A nanobody at the strand edge of a MaoC-like domain

The nanobody covered a β-strand and neighbouring helices on a MaoC-like domain-containing protein from Alphaproteobacteria. All structures and effects on binding were computed, not measured.

Target sequence: MDASAKGRVMKANDVLNSWAFGPIDANAMRVLAEVLNDPNPIHLDASAVRAAGLGERVINQGPANLAYVLNMLEGNGLEIRALEATFTGNVRAGDVVEASGAVTSVEGDHAQCKFSLTLDDGVKAIIGAAVCAPTPDGAP

Starting nanobody: EVQLVESGGGLVQAGESLRLSCAASGSTSNIVSMGWYRQPPGKQREGVAAIYPRNIKVYAESVKGRFAISKANAKNTVYLQMNSLRPEDTAVYYCKVAKRGANYWGQGTQVTVSS

In silico complex, binder last:
């Protein structure tokens, strides 16, 4: 049926579709702490956050924040081959986040992408880069 | 059960490098991640770097560009190359292995960076 060449899905400077999530639900964070076996009280207890000098609201788990970025990349039809991320800020209960990115260069079938996870106030919680390839579609 | 053997810590001067290693043995199937945490004097333990499947690497902002996490060709050994060390990198460094339902920690290795 479809013997068409894949289009030029990945070109330098292509802007990726963003992905937003939130507000972050403190109750969901408690469930995630049990699943991850991560008992760090900064995820569960606002007084622990204050005592640590980290602000007033519980802090979302790093793996959850990373997952928002992965959802954005995969939702753009990209298969992650390598990724490096830096956690540059905290996401807290009540925050809304947006994962966004762009293709920075293309080498053969692979694209280098940059990405970030950004809070409503413009603060970045994650920045990084990935090497991605197009996800094979259901048609050859 | 996972057993972790850490090595590579020590005393160095600012600007120098160290390489930490952590070998995991025992029930090592289904590892979700391997990584490094550190506890600076008088502070809470904090994440430094981790490696996940599909060559996904994450870093704390304070170490980005100076530290590199890698996994050896032999499975279940993780390394932390620490370049351009600063006095604020002084801490006990812990290897962590995460499996579904369980975290395993090394005993810790002291890294001390003098100015």
């Amino acid at each position: 049926m479809d013997a068409s060449a894949k289009g030029r899905v990945m070109k330098a400077n292509d802007v990726l579709n963003s992905w937003a999530f939130g507000p972050i639900d403190a109750n969901a964070m408690r469930v995630l702490a049990e699943v991850l076996n991560d008992p760090n009280p900064i995820h569960l207890d606002a007084s622990a956050v204050r005592a640590a000098g980290l602000g007033e609201r519980v802090i979302n788990q790093g793996p959850a924040n990373l997952a928002y970025v992965l959802n954005m990349l995969e939702g753009n039809g990209l298969e992650i081959r390598a990724l490096e991320a830096t956690f540059t800020g905290n996401v807290r209960a009540g925050d809304v986040v947006e994962a966004s990115g762009a293709v920075t260069s293309v080498e053969g079938d692979h694209a280098q992408c940059k990405f970030s996870l950004t809070l409503d106030d413009g603060v970045k919680a994650i920045i990084g880069a990935a090497v991605c390839a197009p996800t094979p579609d259901g048609a050859p | 059960e996972v057993q972790l053997v850490e090595s590579g810590g020590g005393l160095v001067q600012a600007g120098e490098s160290l390489r930490l290693s952590c070998a995991a043995s025992g029930s090592t199937s289904n590892i979700v991640s391997m990584g490094w945490y550190r506890q600076p004097p008088g502070k809470q333990r904090e994440g430094v770097a981790a490696i996940y499947p599909r060559n996904i690497k994450v870093y704390a902002e304070s170490v980005k560009g100076r530290f590199a996490i890698s996994k050896a060709n032999a499975k279940n050994t993780v390394y932390l190359q620490m370049n351009s060390l600063r006095p604020e990198d002084t801490a006990v460094y812990y290897c962590k292995v995460a499996k579904r339902g369980a975290n395993y920690w090394g005993q810790g290795t002291q890294v001390t960076v003098s100015s």

Residues were numbered sequentially along each chain, not by an antibody scheme. At the start, CDR2 residues N55, K57 and Y59 formed backbone hydrogen bonds along target L83, A85 and F87. Between them, binder I56 rested against target L70 and L83, and binder V58 against target L66 and F87. Binder R54 formed a salt bridge with target E74, while CDR3 residue N103 reached the backbone of target N37. Each candidate was made from, and compared with, the best design so far, termed the parent sequence.

1. Y59M was predicted to impair binding and was discarded. The tyrosine's backbone had paired with target A85 and F87, whereas the methionine candidate could not be placed reliably. Methionine offers the same backbone groups, so these contacts did not explain the loss.

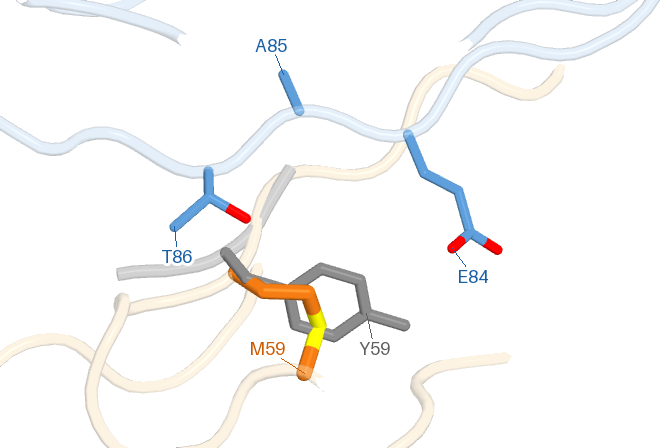
Y59M near target E84, A85 and T86, with the old side chain gray, the new one orange and target residues blue. Throughout, dashed lines are the polar contacts of just the one model drawn; the text goes by what most predictions agree on, which may be fewer bonds.

2. V58T raised computed binding and entered the parent sequence. Like valine, threonine lay against target L66 and F87. It keeps the β-branched shape while exchanging a methyl for a hydroxyl, but no new contact accounted for the gain.

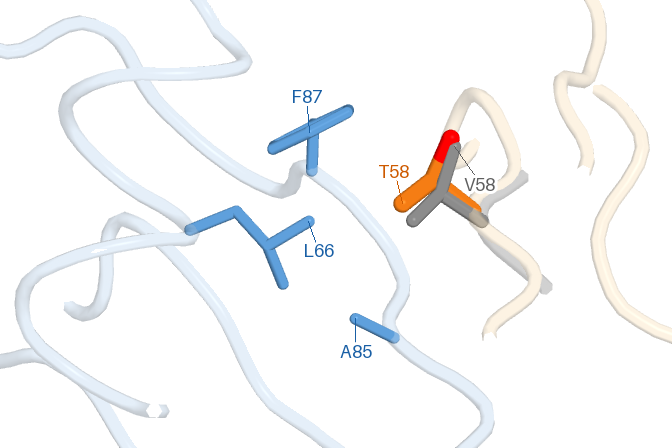
V58T beside target L66, A85 and F87.

3. K57M with A102Y had a negative predicted effect, and neither was kept. Methionine preserved the backbone bonds to target L83 and A85. In CDR3, A102 had grazed target N37, while tyrosine found no lasting partner. Binder K64 gained a salt bridge with target E84. Removing the charge at position 57, near that glutamate, may have been costly, but the mutations were not separated.

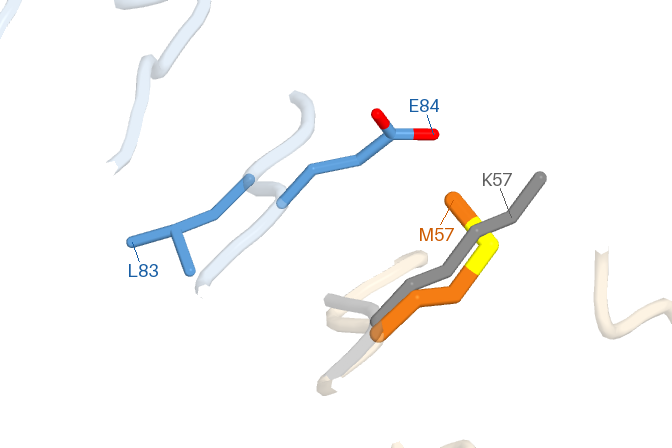
K57M beside target L83 and E84.

4. With K57E, predicted affinity was much lower, and the parent sequence stood. Lysine had paired through its backbone with target L83 and A85; the mutant yielded no dependable binding arrangement. Repulsion between the new carboxylate and target E84 was a plausible cause.

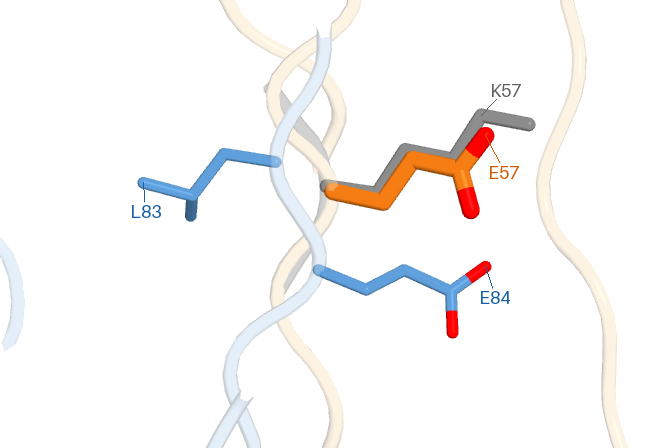
K57E laid onto the earlier design's pose, near target L83 and E84.

5. K57R left computed binding essentially unchanged and was not adopted. Arginine retained the backbone bonds to target L83 and A85, and also lay against target E84 in a salt bridge. An extra modelled ion pair thus brought no evident advantage over lysine, which was already positive.

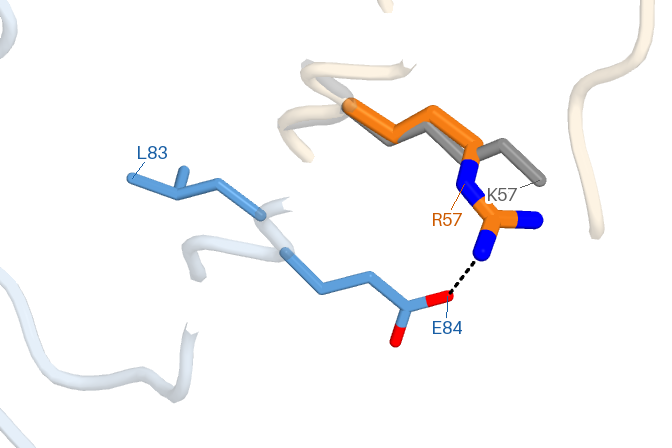
K57R next to target L83 and E84.

6. The predicted effect of A102S was neutral, so alanine stayed. Its marginal contact with target N37 gave way to no persistent contact, suggesting that the added hydroxyl had little to engage.

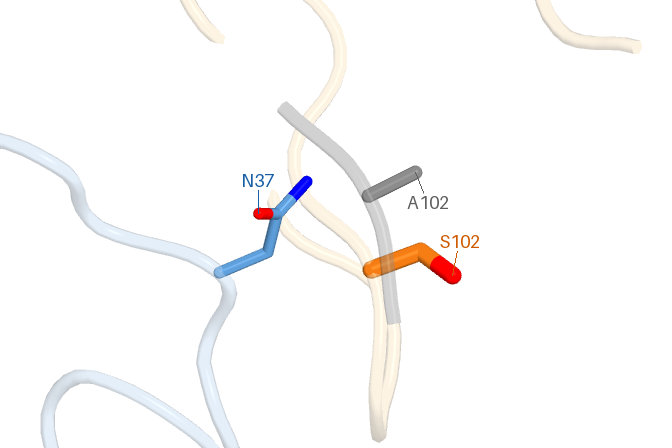
A102S near target N37.

7. Y59R was predicted to improve binding and was carried forward. Arginine kept the tyrosine's backbone bonds to target A85 and F87. It also stretched along target E84 and T86, forming a salt bridge with the former and a hydrogen bond with the latter. Alternate residues of a strand face the same way, and a long side chain ending in a positive hydrogen-bond donor probably suited this acidic and polar pair.

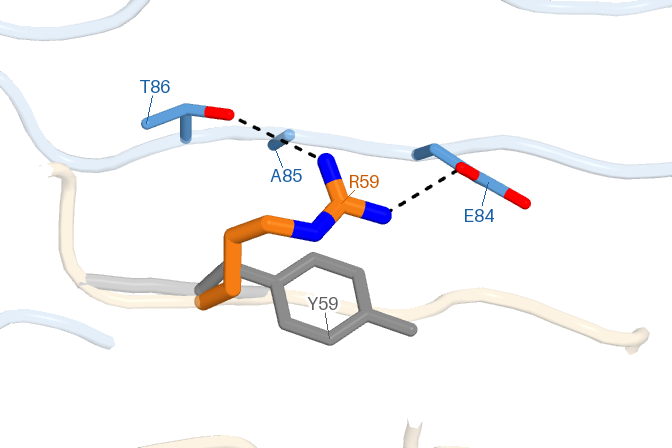
Y59R alongside target E84, A85 and T86.

8. Computed binding went down sharply with Y52F and R59L, and both were dropped. Binder Y52 had leaned on target L66, whereas phenylalanine made no consistent contact. Leucine preserved the backbone pairing and still touched target E84, but lost the salt bridge and the contacts with target T86. Losing those polar interactions probably mattered, although removal of the tyrosine hydroxyl could also have contributed.

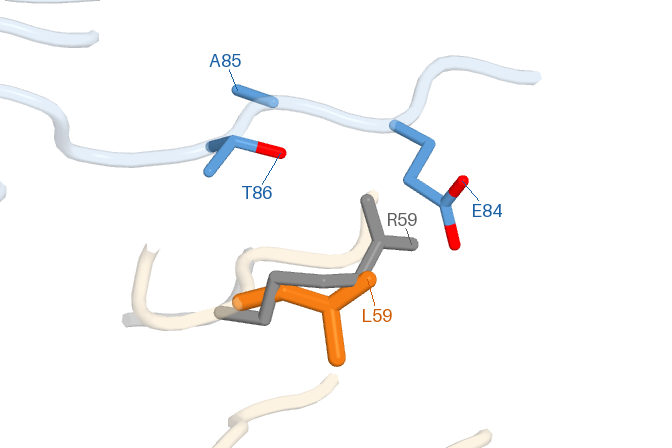
R59L alongside target E84, A85 and T86.

9. N55I with K57Y had a strongly negative predicted effect and was rejected. In the parent sequence, N55 touched target A82 and, together with K57, supplied the backbone bonds to target L83 and A85. No convincing complex emerged for the candidate. The bulkier, more hydrophobic residues may have disturbed this pairing, though neither could be singled out.

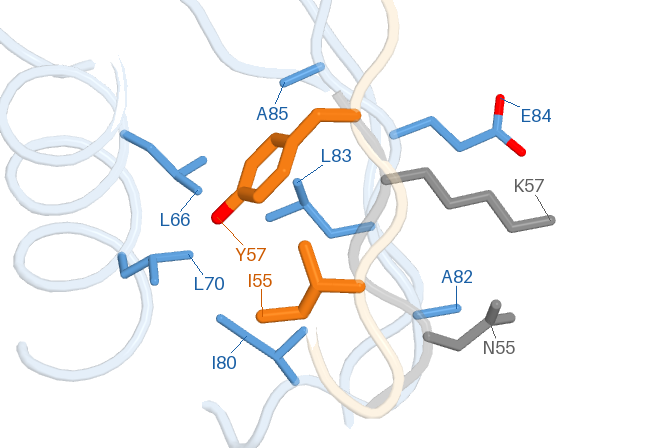
N55I and K57Y laid onto the earlier design's pose, near target residues including A82, L83, E84 and A85.

10. N55H and I56L together were predicted to impair binding severely, leaving the parent sequence in place. Binder N55 had met target A82 and L83, and binder I56 had nestled among target L70, I80 and L83. The candidate's placement was uncertain. A changed CDR2 conformation or a poorer fit of leucine's branching could have been responsible.

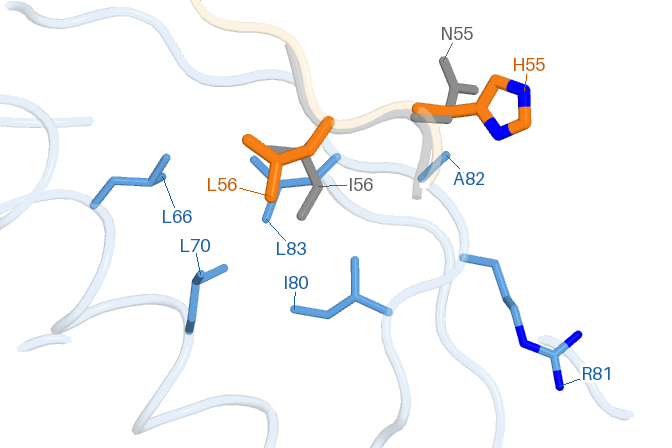
N55H and I56L near target L66, L70, I80, R81, A82 and L83.

11. For T58I with R59K, predicted affinity was lower, and the pair was set aside. Isoleucine met target L66 and F87 as threonine had. Lysine kept the backbone pairing, the salt bridge with target E84 and contact with target T86, but not the hydrogen bond to T86. Either that loss or the greater bulk at position 58 might have explained the decline.

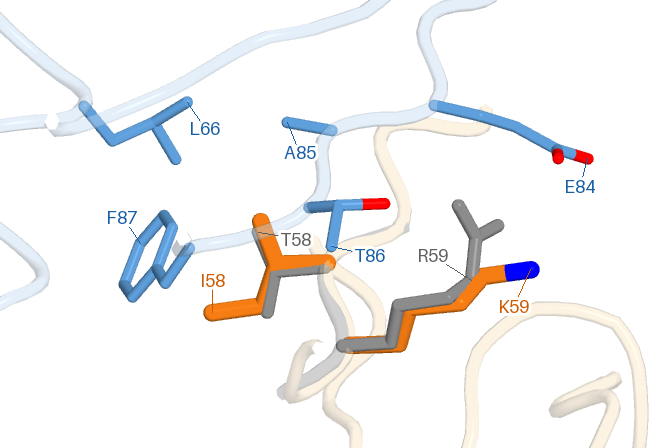
T58I and R59K with target L66, E84, A85, T86 and F87.

12. G101W made no appreciable difference to predicted affinity and was not retained. Tryptophan settled against target V35, which glycine had only brushed. Framework R45 gained a backbone hydrogen bond to target N40, while binder N103 lost its bond to target N37. These changes may have offset each other.

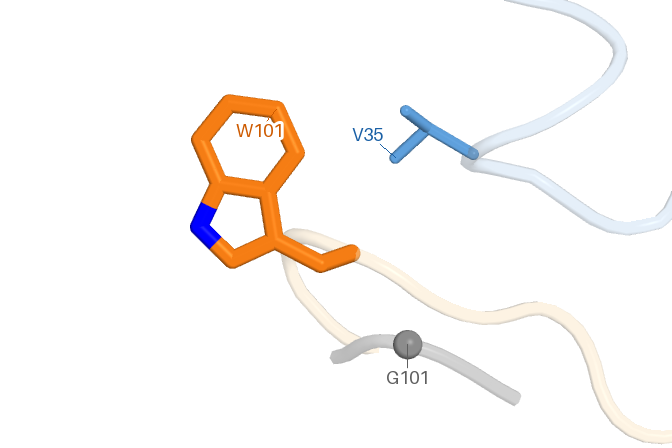
G101W beside target V35.

13. G101N with A102V had a positive predicted effect, and both joined the parent sequence. Asparagine made fuller contact with target V35 than glycine had, whereas valine lost alanine's faint contact with target N37 and found no stable replacement. The bond from binder R45 to target N40 appeared again, this time with N103 still bonding to the target. That may have helped, but the gain could not be assigned to either mutation alone.

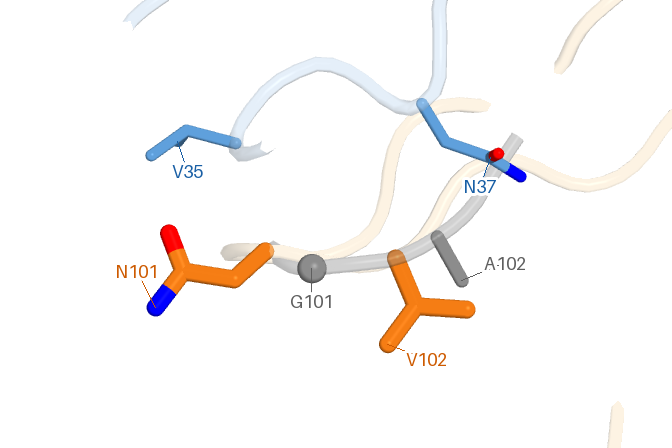
G101N and A102V near target V35 and N37.

14. K57E, made in the updated parent sequence, lowered computed binding and was discarded. Glutamate retained lysine's backbone bonds to target L83 and A85, and binder N55 gained a hydrogen bond to the backbone of target R81. A decline despite intact pairing was consistent with an unfavorable negative charge near target E84.

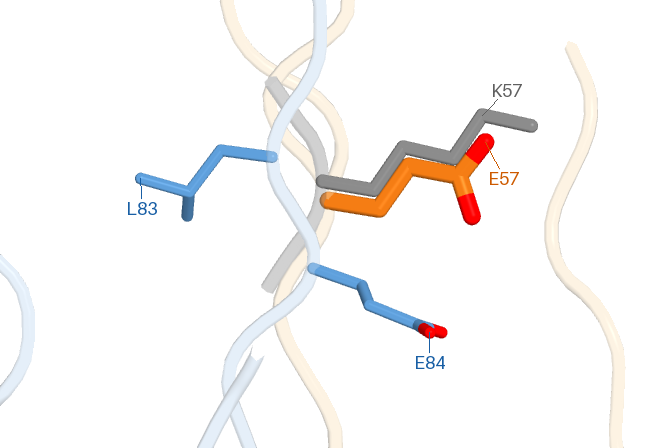
K57E beside target L83 and E84.

15. Y52V with R54W gave far lower predicted affinity, and neither was carried forward. Binder Y52 had contacted target L66, and binder R54 had formed the salt bridge with target E74; the candidate could not be positioned with confidence. Valine has less reach than tyrosine and tryptophan lacks arginine's charge, so either mutation could have removed an anchor.

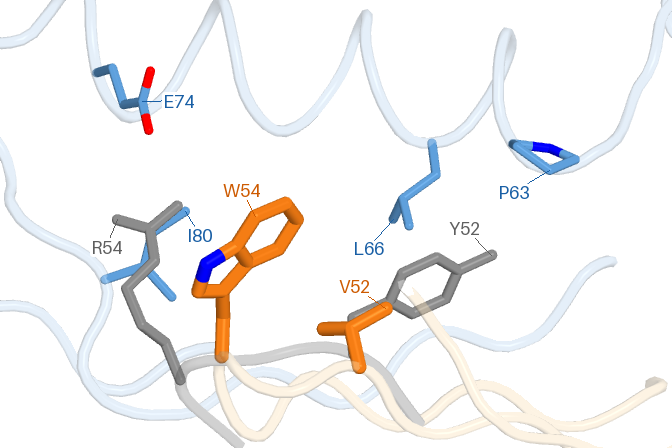
Y52V and R54W laid onto the earlier design's pose, with target P63, L66, E74 and I80.

16. I56V was predicted to impair binding, so isoleucine remained. Isoleucine had reached target L70, I80 and L83, but valine reached only L83, and the bond from binder R45 to target N40 also disappeared. Removing a methylene probably left this hydrophobic patch underfilled.

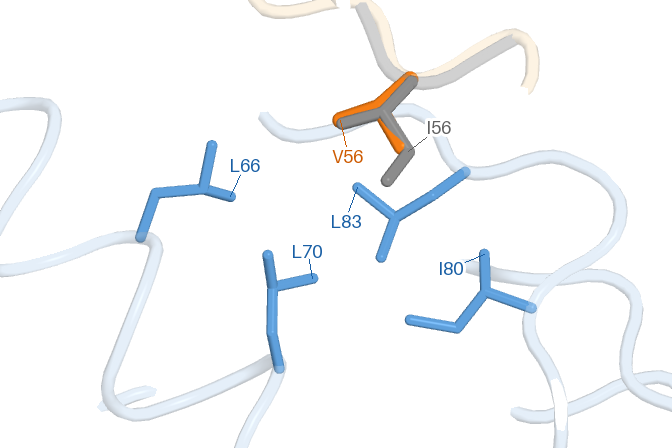
I56V among target L66, L70, I80 and L83.

The best design overall was candidate 13, carrying V58T, Y59R, G101N and A102V. Its predicted affinity was much higher than that of the starting nanobody, although its interface was modelled with only moderate confidence.

Final nanobody: EVQLVESGGGLVQAGESLRLSCAASGSTSNIVSMGWYRQPPGKQREGVAAIYPRNIKTRAESVKGRFAISKANAKNTVYLQMNSLRPEDTAVYYCKVAKRNVNYWGQGTQVTVSS

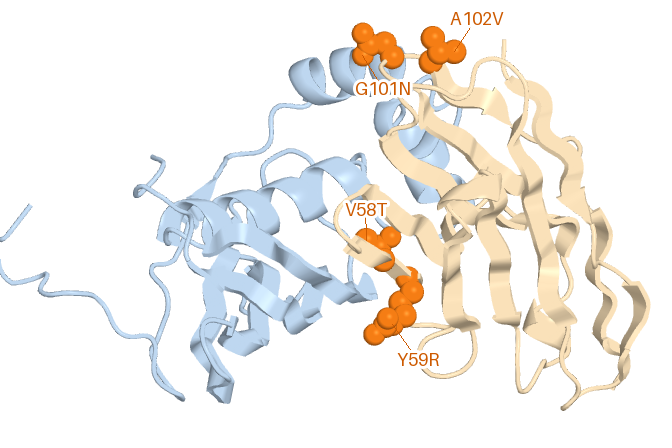
The final complex, with the target pale blue, the binder pale orange and side chains that differ from the start as orange spheres.

Taken together, the predictions favored a binder whose CDR2 backbone, at positions 55, 57 and 59, paired with target L83, A85 and F87, with framework E61 extending the pairing. Along this segment they preferred isoleucine at 56 for the patch formed by target L70, I80 and L83, lysine or arginine at 57 near target E84, compact threonine at 58 against target L66 and F87, and arginine at 59 to engage target E84 and T86. They also supported keeping binder Y52, R54 and N55, facing target L66, E74 and A82 respectively, although these were changed only in double mutants. In CDR3, N101 and V102 were favored as a pair, with N101 against target V35 and binder N103 bonded to the backbone of target L36 in the final model. The predictions argued against a negative charge at 57, a shorter side chain at 56 and methionine at 59, and, less directly, against leucine or lysine in place of R59.